Student: The target is a metalloprotease from Microbacteriaceae; the sequence may cover only one domain of it.
Target sequence: MKVTVTRHGGFAGITRTWTVDIDDLPDAAQWRKLVDSLPWDSPASAPQPDRFVYNVTCNQRRAVLPEEHLTDDWRRLISLVQGEPQPPRR
Starting nanobody, numbered sequentially along the chain: QVQLVEYGGGSVQAGGYLRLSCVASGSTSSIEATGWYRQAPGKERELVASITSGGRIDYADSVKGRFTISRDNAKNTVYLQMNSLKPEDTAVYYCAAEIKGPLRARYWGQGTQVTVSS

The predicted pose of the binder on its target:
């Protein structure tokens, strides 16, 4: 199960892409549950100047997420795919 | 982590000039762009100038021909030379950096006041 994150926008307009295969992770079952629980296929938001927008894809599922609309669960998944430490819990 | 500190703010007469500095520390090799924003009282923060690690430079229309952004990689410093200053340029000026890796991809300095009097 490959999850791809593409970050667009910012004031520089630089695009970056990250991919992880969740099945290669020690906690694969936990991460698969997270992916299956997320609200995929959200309506696209209007572009915001200087803001980042995240495109997340997994198989046929897609989400377009302005940085200001990221929930804690989306932040957890994006941080995993980027290879970063998990964000602080609420 | 990246830390940014602004220097060089102050008060000048209209037609004067100032040079702002943004000194970066921490994981500075991860910076892919540095920008200057400004915010006047009661107004929204606006991008004034930016420079990428590859050297692409952009300016807001309101400052083109008057402001120049430049970078000194050896000092991890980005400069904003502000010439022909107008009272409308009065604002707090903020340095911002965008970095390549993490979800928290933008960092801000504390800001420096620029005041241009008639």
């Amino acid at each position: 199960m490959k999850v791809t994150v593409t970050r667009h926008g910012g004031f520089a307009g630089i695009t970056r892409t990250w991919t992880v295969d969740i099945d290669d992770l020690p906690d694969a079952a936990q991460w698969r549950k997270l992916v299956d629980s997320l609200p995929w296929d959200s309506p696209a938001s209007a572009p915001q100047p200087d803001r980042f927008v995240y495109n997340v894809t997994c198989n046929q599922r897609r989400a377009v997420l302005p940085e200001e609309h990221l929930t804690d669960d989306w932040r957890r998944l994006i941080s995993l795919v980027q290879g970063e430490p998990q964000p602080p819990r609420r | 982590q990246v830390q940014l500190v602004e220097y060089g703010g102050g008060s000048v007469q209209a037609g004067g000039y100032l040079r702002l500095s943004c000194v970066a520390s921490g994981s500075t090799s991860s910076i892919e762009a540095t920008g200057w924003y400004r915010q006047a009282p009661g107004k929204e923060r606006e991008l004034v100038a930016s420079i990428t690690s590859g050297g692409r430079i952009d300016y807001a229309d309101s400052v083109k021909g008057r402001f120049t952004i430049s970078r000194d990689n050896a000092k991890n410093t980005v400069y904003l030379q502000m010439n022909s200053l107008k009272p409308e340029d009065t604002a707090v000026y903020y340095c911002a950096a965008e970095i390549k890796g993490p979800l928290r991809a933008r960092y801000w300095g504390q800001g420096t006041q620029v005041t241009v009097s008639s």
Everything said here about binding, outcomes included, comes from computed structure predictions and not from measurements.

The first round puts two replacements into the starting design: G35W in CDR1 and P102H in CDR3. How does the pair fare?

Tutor: It is predicted to be strongly damaging, so the starting design stays the working design. There, Gly35 only grazes the target's Phe11, and Pro102 sits against the target's Glu84. With Trp35 and His102 the prediction settles on no reliable pose, so there are no new contacts to compare. Tryptophan's bulk in place of a glycine may be part of the trouble, but the round cannot separate the two replacements.

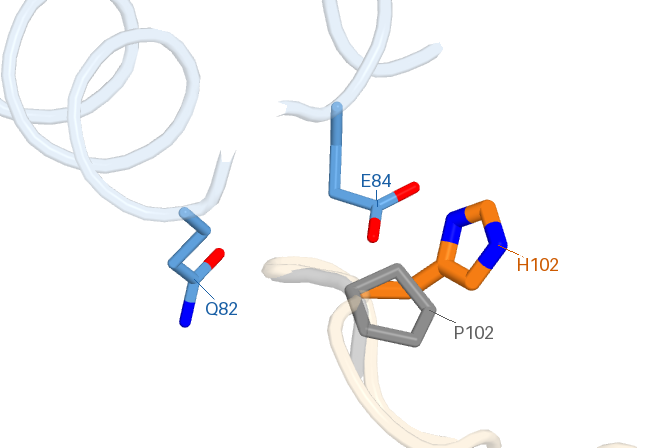
Close-up of P102H near target residues Gln82 and Glu84, with the old side chain in gray, the new one in orange and the target in blue. The close-ups each come from a single predicted structure, whose polar contacts are dashed; the description keeps to bonds found in a majority of the models.

Student: Next come I99T and K100D, neighbors in CDR3. What happens when both change?

Tutor: The calculation favors them by a wide margin, and both are carried forward. Residue 99 hydrogen-bonds to the target's Arg7 through its own backbone, before and after. Residue 100 lies against the target's Arg16 in both designs, but a positive lysine becomes a negative aspartate, which probably suits an arginine better. The loop's contacts shift too: the backbone of Gly101 now bonds to Arg7 instead of Gln82, Leu103 loses its backbone bond to Tyr54, and Pro102 gains one to Tyr54 along with contact with Trp18. The credit belongs to the pair, since neither replacement is tried alone.

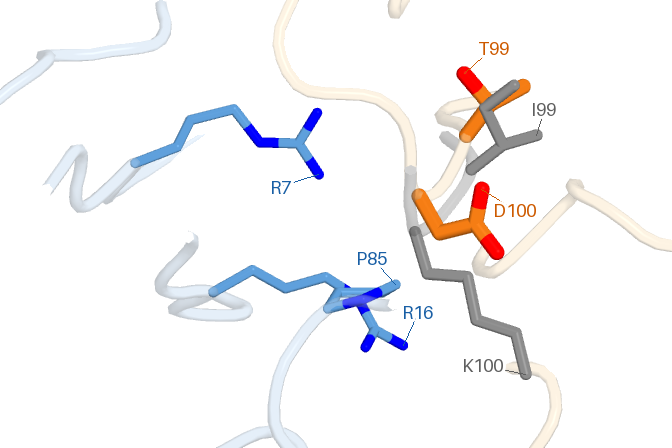
Close-up of K100D and I99T with target residues Arg7, Arg16 and Pro85.

Student: This round has three replacements: S50E in CDR2, with D100T and L103F in CDR3. Is the trio an improvement?

Tutor: No, it is a much poorer predicted binder, and the working design is unchanged. In that design Ser50 touches the target's Phe11, Asp100 lies along Arg16, and Leu103 nestles among Tyr54, Arg75, Ile78 and Ser79. The variant yields no trustworthy pose, so what the new side chains would touch is unknown. Losing the negative charge beside Arg16 could contribute, though blame cannot be divided among the three.

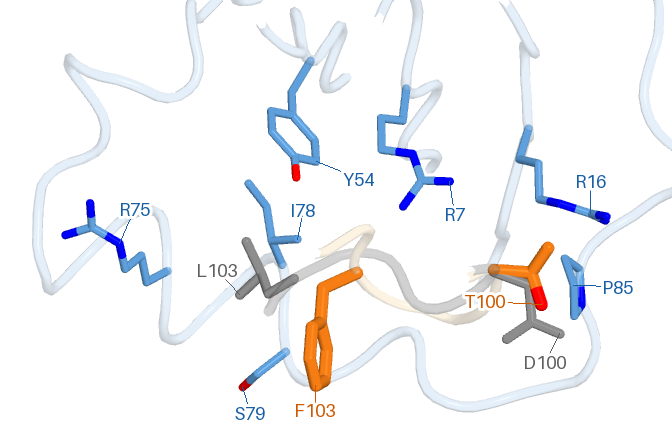
Close-up of L103F and D100T, laid onto the earlier design's pose, with target residues including Arg16, Tyr54, Arg75 and Ile78.

Student: And E98F with R106I, which trade two charged CDR3 residues for nonpolar ones?

Tutor: Together they are predicted to be severely harmful, and neither is kept. Glu98 touches the target's Gly10, Phe11 and Phe52, and its side chain hydrogen-bonds to the backbone of Phe11 and Ala12. Arg106 rests on Phe52, bonds to the backbone of Asp50 and forms a salt bridge with Glu67. Phenylalanine and isoleucine cannot supply those polar links, which may be why no dependable pose emerges. Which loss matters more stays open.

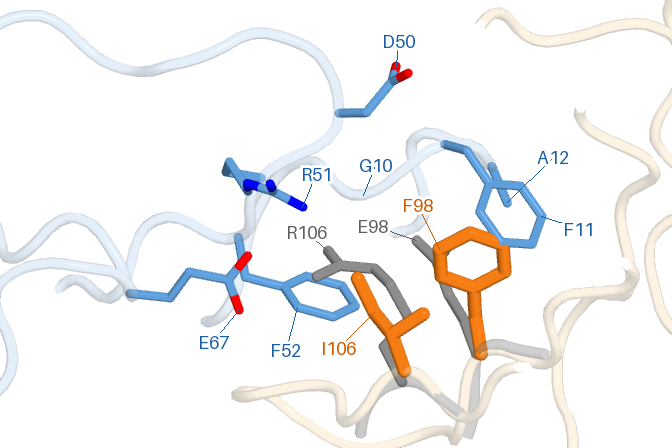
Close-up of E98F and R106I, laid onto the earlier design's pose, with target residues including Phe11, Asp50, Phe52 and Glu67.

Student: Now a single replacement at a position seen before, P102V. What does valine do there?

Tutor: It is predicted to be advantageous, a plain gain, and Val102 joins the working design. Pro102 had been touching the target's Trp18, Ile78 and Val81, with a backbone hydrogen bond to Tyr54. Valine keeps Trp18, Ile78 and the Tyr54 bond, exchanges Val81 for Gln82, and adds a backbone bond to Gln82. Asp100 gains a backbone bond to Gln82 as well. A likely reason is that proline's ring limits backbone hydrogen bonding, a limit valine does not share.

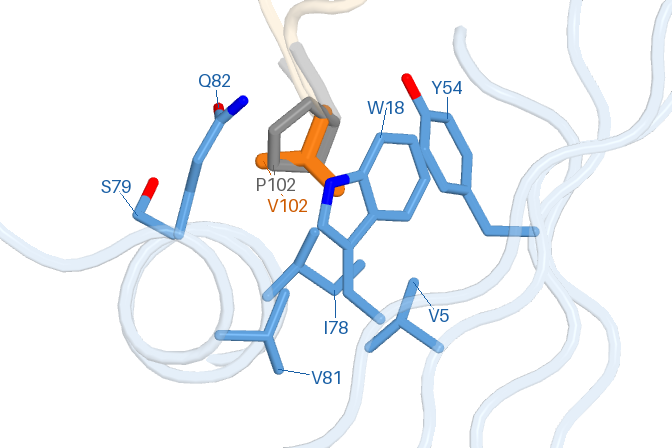
Close-up of P102V with target residues including Trp18, Tyr54, Ile78 and Gln82.

Student: Three more CDR3 replacements arrive together: E98S, G101Q and L103V. How are they judged?

Tutor: The calculation disfavors the set heavily, and the working design stands. Before the change, Glu98 holds the backbone of the target's Phe11 and Ala12, the backbone of Gly101 bonds to Arg7, and Leu103 fills the space by Tyr54, Arg75, Ile78 and Ser79. Afterward no convincing pose is found. Serine and valine are both smaller than the residues they replace, so lost contact is a plausible cause, but the round does not isolate it.

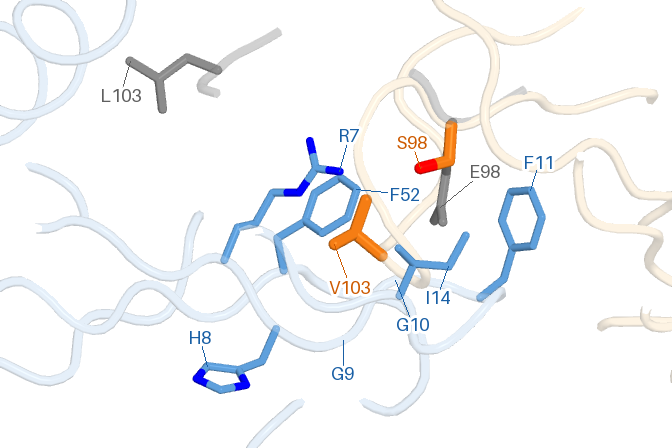
Close-up of L103V and E98S, laid onto the earlier design's pose, with target residues including Gly10, Phe11 and Phe52.

Student: Back to 102, this time V102I. Isoleucine is only slightly larger than valine; does that matter?

Tutor: It is predicted to bind more weakly, so Val102 stays. Isoleucine actually touches one more target residue, Val5, besides Trp18, Ile78 and Gln82. Yet its backbone bond to Gln82 disappears, as does that of Asp100, and Leu103 loses contact with Ser79. The extra size seems to cost the strand-like run of backbone bonds more than the added contact returns.

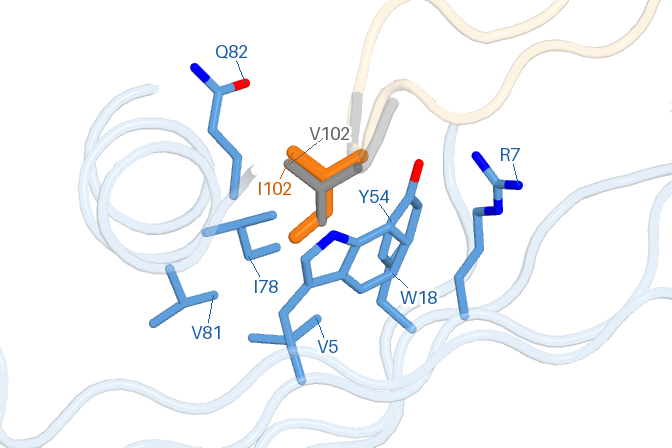
Close-up of V102I with target residues including Val5, Trp18, Tyr54 and Gln82.

Student: What about R104S, also in CDR3?

Tutor: It is predicted to be harmless, ranking about level with the working design, which keeps Arg104 for now. Neither the arginine nor the serine makes any steady contact with the target. That fits a side chain that adds little to the predicted interface.

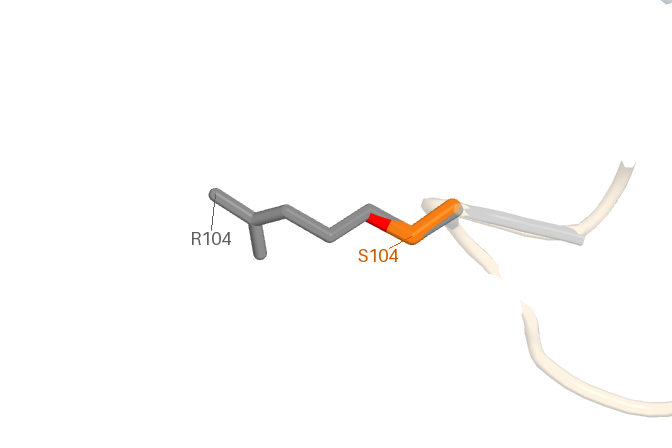
Close-up of R104S, where no target residue is close enough to be drawn.

Student: R104S then returns in a group, alongside E32D in CDR1 and G101E in CDR3. Does the group change the picture?

Tutor: It is a better predicted binder, by a plain margin, and all three replacements are carried forward. Asp32 keeps the salt bridges that Glu32 made with the target's Arg7 and Arg16, and it still touches Ile14. Glu101 keeps the backbone bond to Arg7, while Glu98 loses its bond to the backbone of Ala12. Since R104S alone made no difference, the gain probably comes from E32D, G101E or their combination. The contacts listed do not show why, as none of them is new.

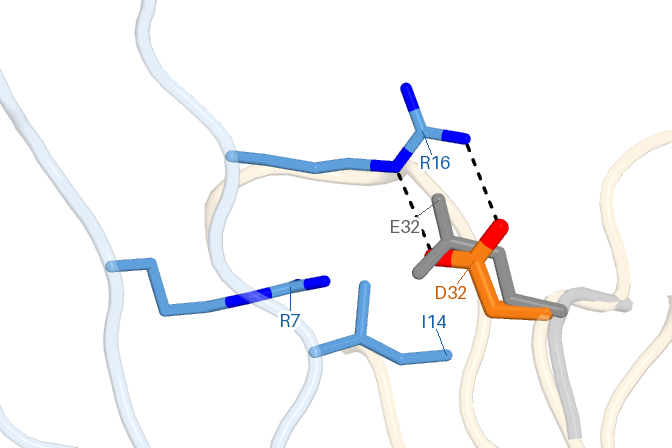
Close-up of E32D with target residues Arg7, Ile14 and Arg16.

Student: Consider D32I together with A97L and A105Y. What becomes of CDR1 and CDR3?

Tutor: The trio is predicted to be highly damaging, and none of it is kept. Ile32 touches the target's Ile14 and Phe52 but gives up both salt bridges, to Arg7 and Arg16. Asp100 picks up a salt bridge with Arg16, while Arg106 loses its own with Glu67. Leu97 merely brushes Phe11, as Ala97 did, and Tyr105 loses the faint contacts Ala105 had with Arg7 and Phe52. An uncharged residue facing two arginines is a reasonable suspect, though three changes came at once.

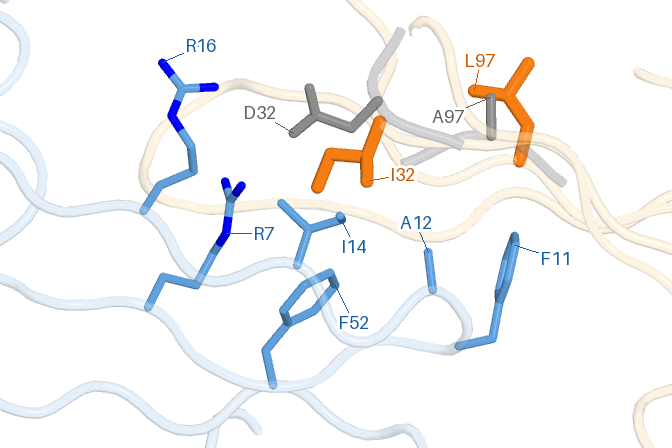
Close-up of D32I and A97L with target residues including Arg7, Phe11, Ile14 and Arg16.

Student: L103Y is a single replacement in CDR3. Can tyrosine take leucine's place?

Tutor: It is a poorer predicted binder, so Leu103 remains. Leucine touches the target's Tyr54, Arg75, Ile78 and Ser79. Tyrosine hydrogen-bonds to Arg75 and reaches Leu70, but gives up Tyr54, Ile78 and Ser79. The new polar bond apparently does not repay the lost contact, perhaps because the larger, more polar side chain fits that site less well.

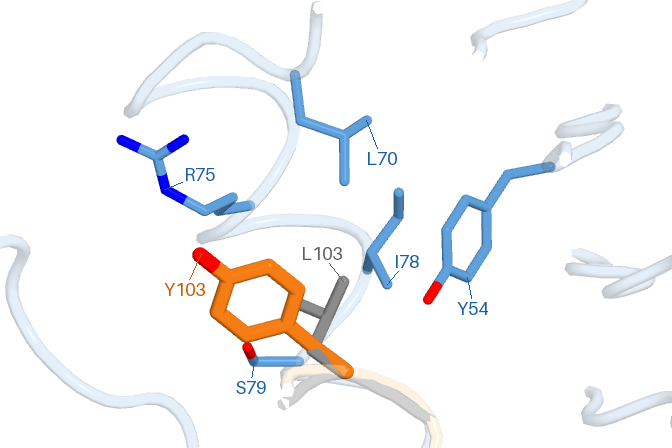
Close-up of L103Y with target residues Tyr54, Leu70, Arg75, Ile78 and Ser79.

Student: The next trio is A33P in CDR1 with D100F and R106K in CDR3. How does it do?

Tutor: Badly: it is predicted to be far weaker, and the working design is unchanged. Lys106 reproduces all of Arg106's recorded contacts, including the salt bridge with Glu67. Pro33 touches Phe11, Ala12 and Ile14, where Ala33 met only Phe11, and Phe100 still lies on Arg16. Elsewhere, Asp32 loses its salt bridge with Arg7, and Thr52 loses Ile14. Removing the negative charge at 100 may hurt beside Arg16, but the contacts do not settle which replacement is responsible.

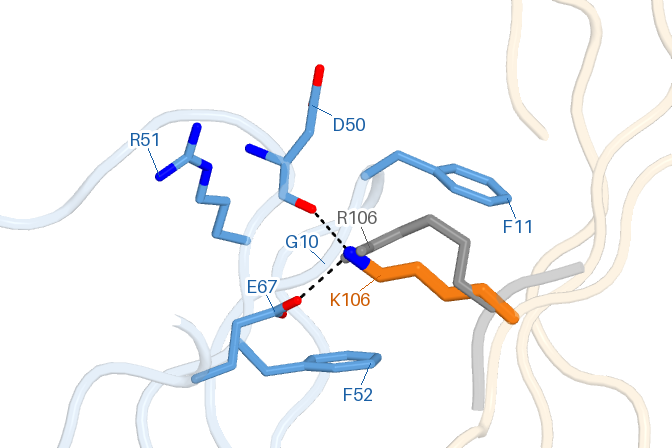
Close-up of R106K with target residues including Asp50, Phe52 and Glu67.

Student: Position 35 comes up again, alone this time, as G35L. What does leucine do there?

Tutor: It is disfavored by the calculation, and Gly35 stays. Leucine rests firmly on the target's Phe11, which glycine barely meets, and Arg106 and Trp108 now touch Phe11 too. In exchange, Ala33 and Leu47 lose Phe11, and Tyr37 loses its hydrogen bond to Asp50. The added bulk seems to displace contacts that were already working.

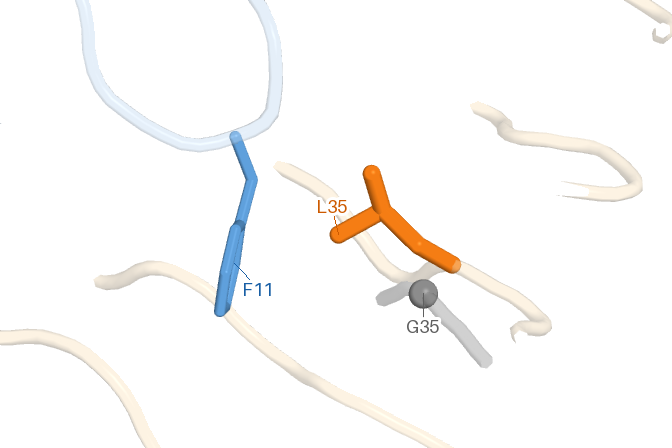
Close-up of G35L with target residue Phe11.

Student: V102L tries another aliphatic residue at 102. Is leucine any different from isoleucine?

Tutor: It is predicted to be much more harmful than valine, so Val102 is retained. Leucine touches Val5, Trp18, Tyr54, Ile78 and Gln82 on the target, more residues than valine does, and keeps the backbone bond to Tyr54. The backbone bond to Gln82 is lost, just as with isoleucine. Again, greater size appears to interfere with backbone pairing, though the contacts alone do not explain so large a drop.

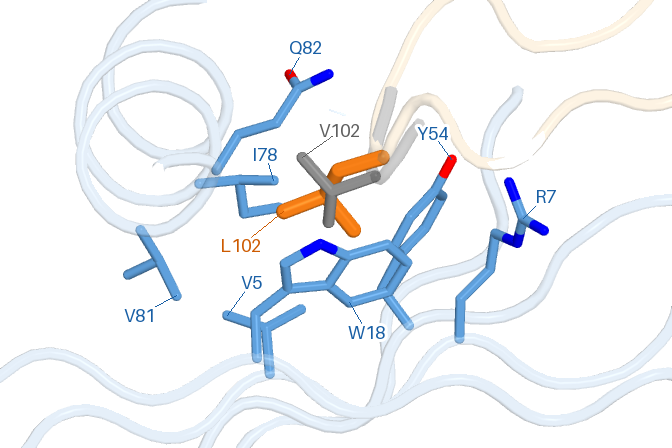
Close-up of V102L with target residues including Val5, Trp18, Tyr54 and Gln82.

Student: Then D32N in CDR1 and R56K in CDR2 are made together. Do these conservative-looking changes hold up?

Tutor: They are predicted to weaken binding, and neither is adopted. Asn32 has no charge, so the salt bridges to the target's Arg7 and Arg16 vanish, leaving only passing contact. Arg56 had bonded through its side chain to the backbone of Ala12; Lys56 finds no lasting partner. Asp100 also comes away from Arg16. Losing the charge at 32 is a likely contributor, but the loss at 56 is mixed in with it.

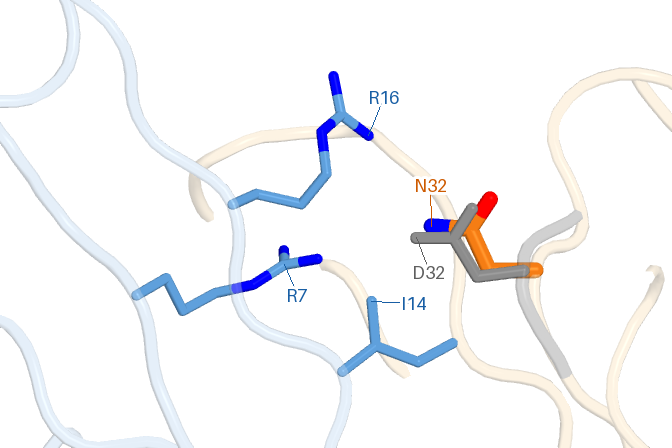
Close-up of D32N with target residues Arg7, Ile14 and Arg16.

Student: L103Y reappears, now paired with A96V in CDR3. Does the partner alter the verdict?

Tutor: The pair is predicted to be harmful, and the working design holds. Val96 makes firmer contact with the target's Phe11 than Ala96 did. Tyr103 behaves as it did alone, bonding to Arg75 and touching Leu70 while losing Tyr54, Ile78 and Ser79. The extra nonpolar contact at 96 evidently does not make up for tyrosine's poorer fit at 103.

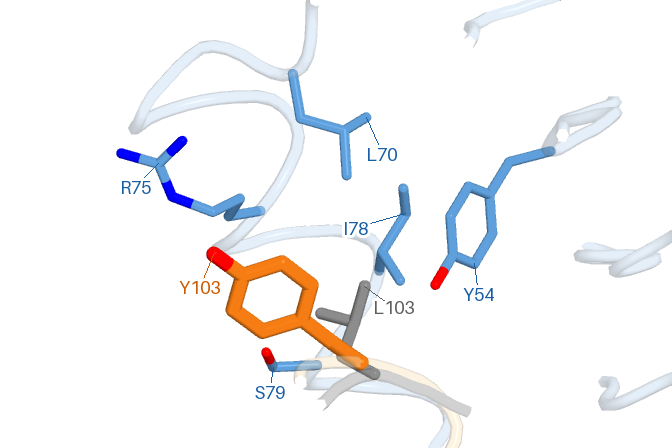
Close-up of L103Y, from the pair with A96V, with target residues Tyr54, Leu70, Arg75, Ile78 and Ser79.

Student: And E98V, on its own?

Tutor: It is predicted to bind more weakly, so Glu98 stays. Valine still touches the target's Phe11 and Phe52, but it loses Gly10 and the side-chain hydrogen bond to the backbone of Phe11. A nonpolar side chain cannot make that bond, which probably explains the drop.

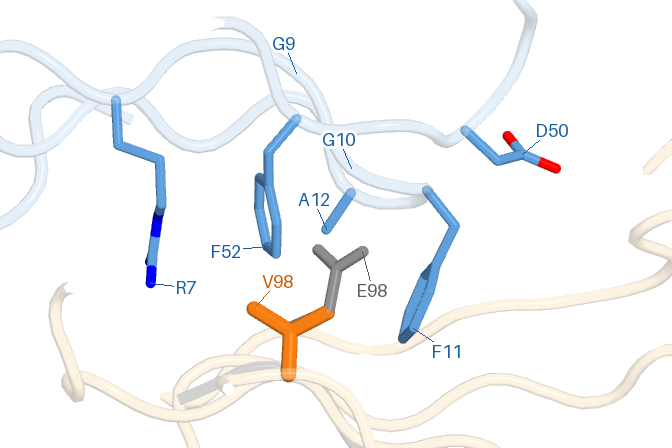
Close-up of E98V with target residues including Gly10, Phe11 and Phe52.

Student: Which design ends up on top, and how does it compare with the start?

Tutor: The best is the working design left by the round that joined E32D, G101E and R104S. It also carries I99T, K100D and P102V, and it is predicted to be a far better binder than the starting design, with a confidently modelled interface.
Final design: QVQLVEYGGGSVQAGGYLRLSCVASGSTSSIDATGWYRQAPGKERELVASITSGGRIDYADSVKGRFTISRDNAKNTVYLQMNSLKPEDTAVYYCAAETDEVLSARYWGQGTQVTVSS

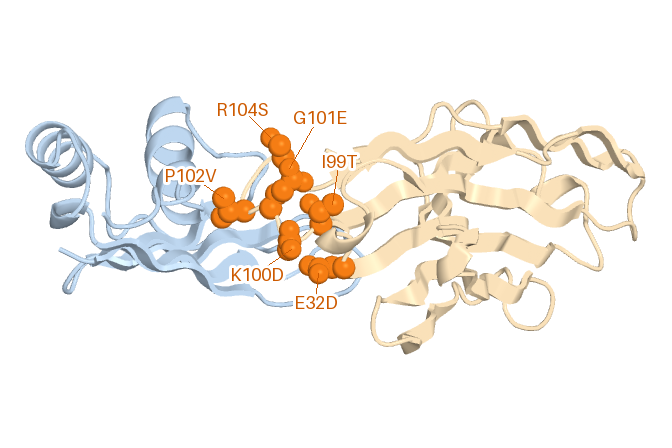
The whole final complex, with the target in pale blue, the binder in pale orange and the side chains that differ from the start as orange spheres.

Student: So what does this target want from a binder?

Tutor: The predictions favor negative charge facing the target's Arg7 and Arg16. Aspartate at 32 bridges both, and the uncharged residues tried there fared worse, always with other changes alongside. Aspartate at 100 also looks suitable, though it arrived with I99T, and its replacements were tested only in groups.

In the middle of CDR3, 102 wants valine: it pairs through its backbone with Tyr54 and Gln82, while isoleucine and leucine, each tested alone, do worse. At 103, leucine suits the site by Tyr54, Arg75 and Ile78. Tyrosine alone is worse there, and phenylalanine and valine appear only in failing groups.

Around the target's Phe11, the predictions favor glutamate at 98, whose side chain bonds to that residue's backbone; valine alone is worse. They also favor glycine at 35, since leucine there disrupts neighboring contacts. Arg106, which reaches Asp50, Phe52 and Glu67, and Arg56, which reaches Ala12, are sensible to keep, but no round isolates either. Position 104 appears free to vary, at least between arginine and serine.

What to avoid is losing charge opposite the arginines, giving up hydrogen bonds for nonpolar contact, and adding bulk where the fit is already close. Several variants touched more of the target and were still predicted to be worse, so more contact alone is a poor guide.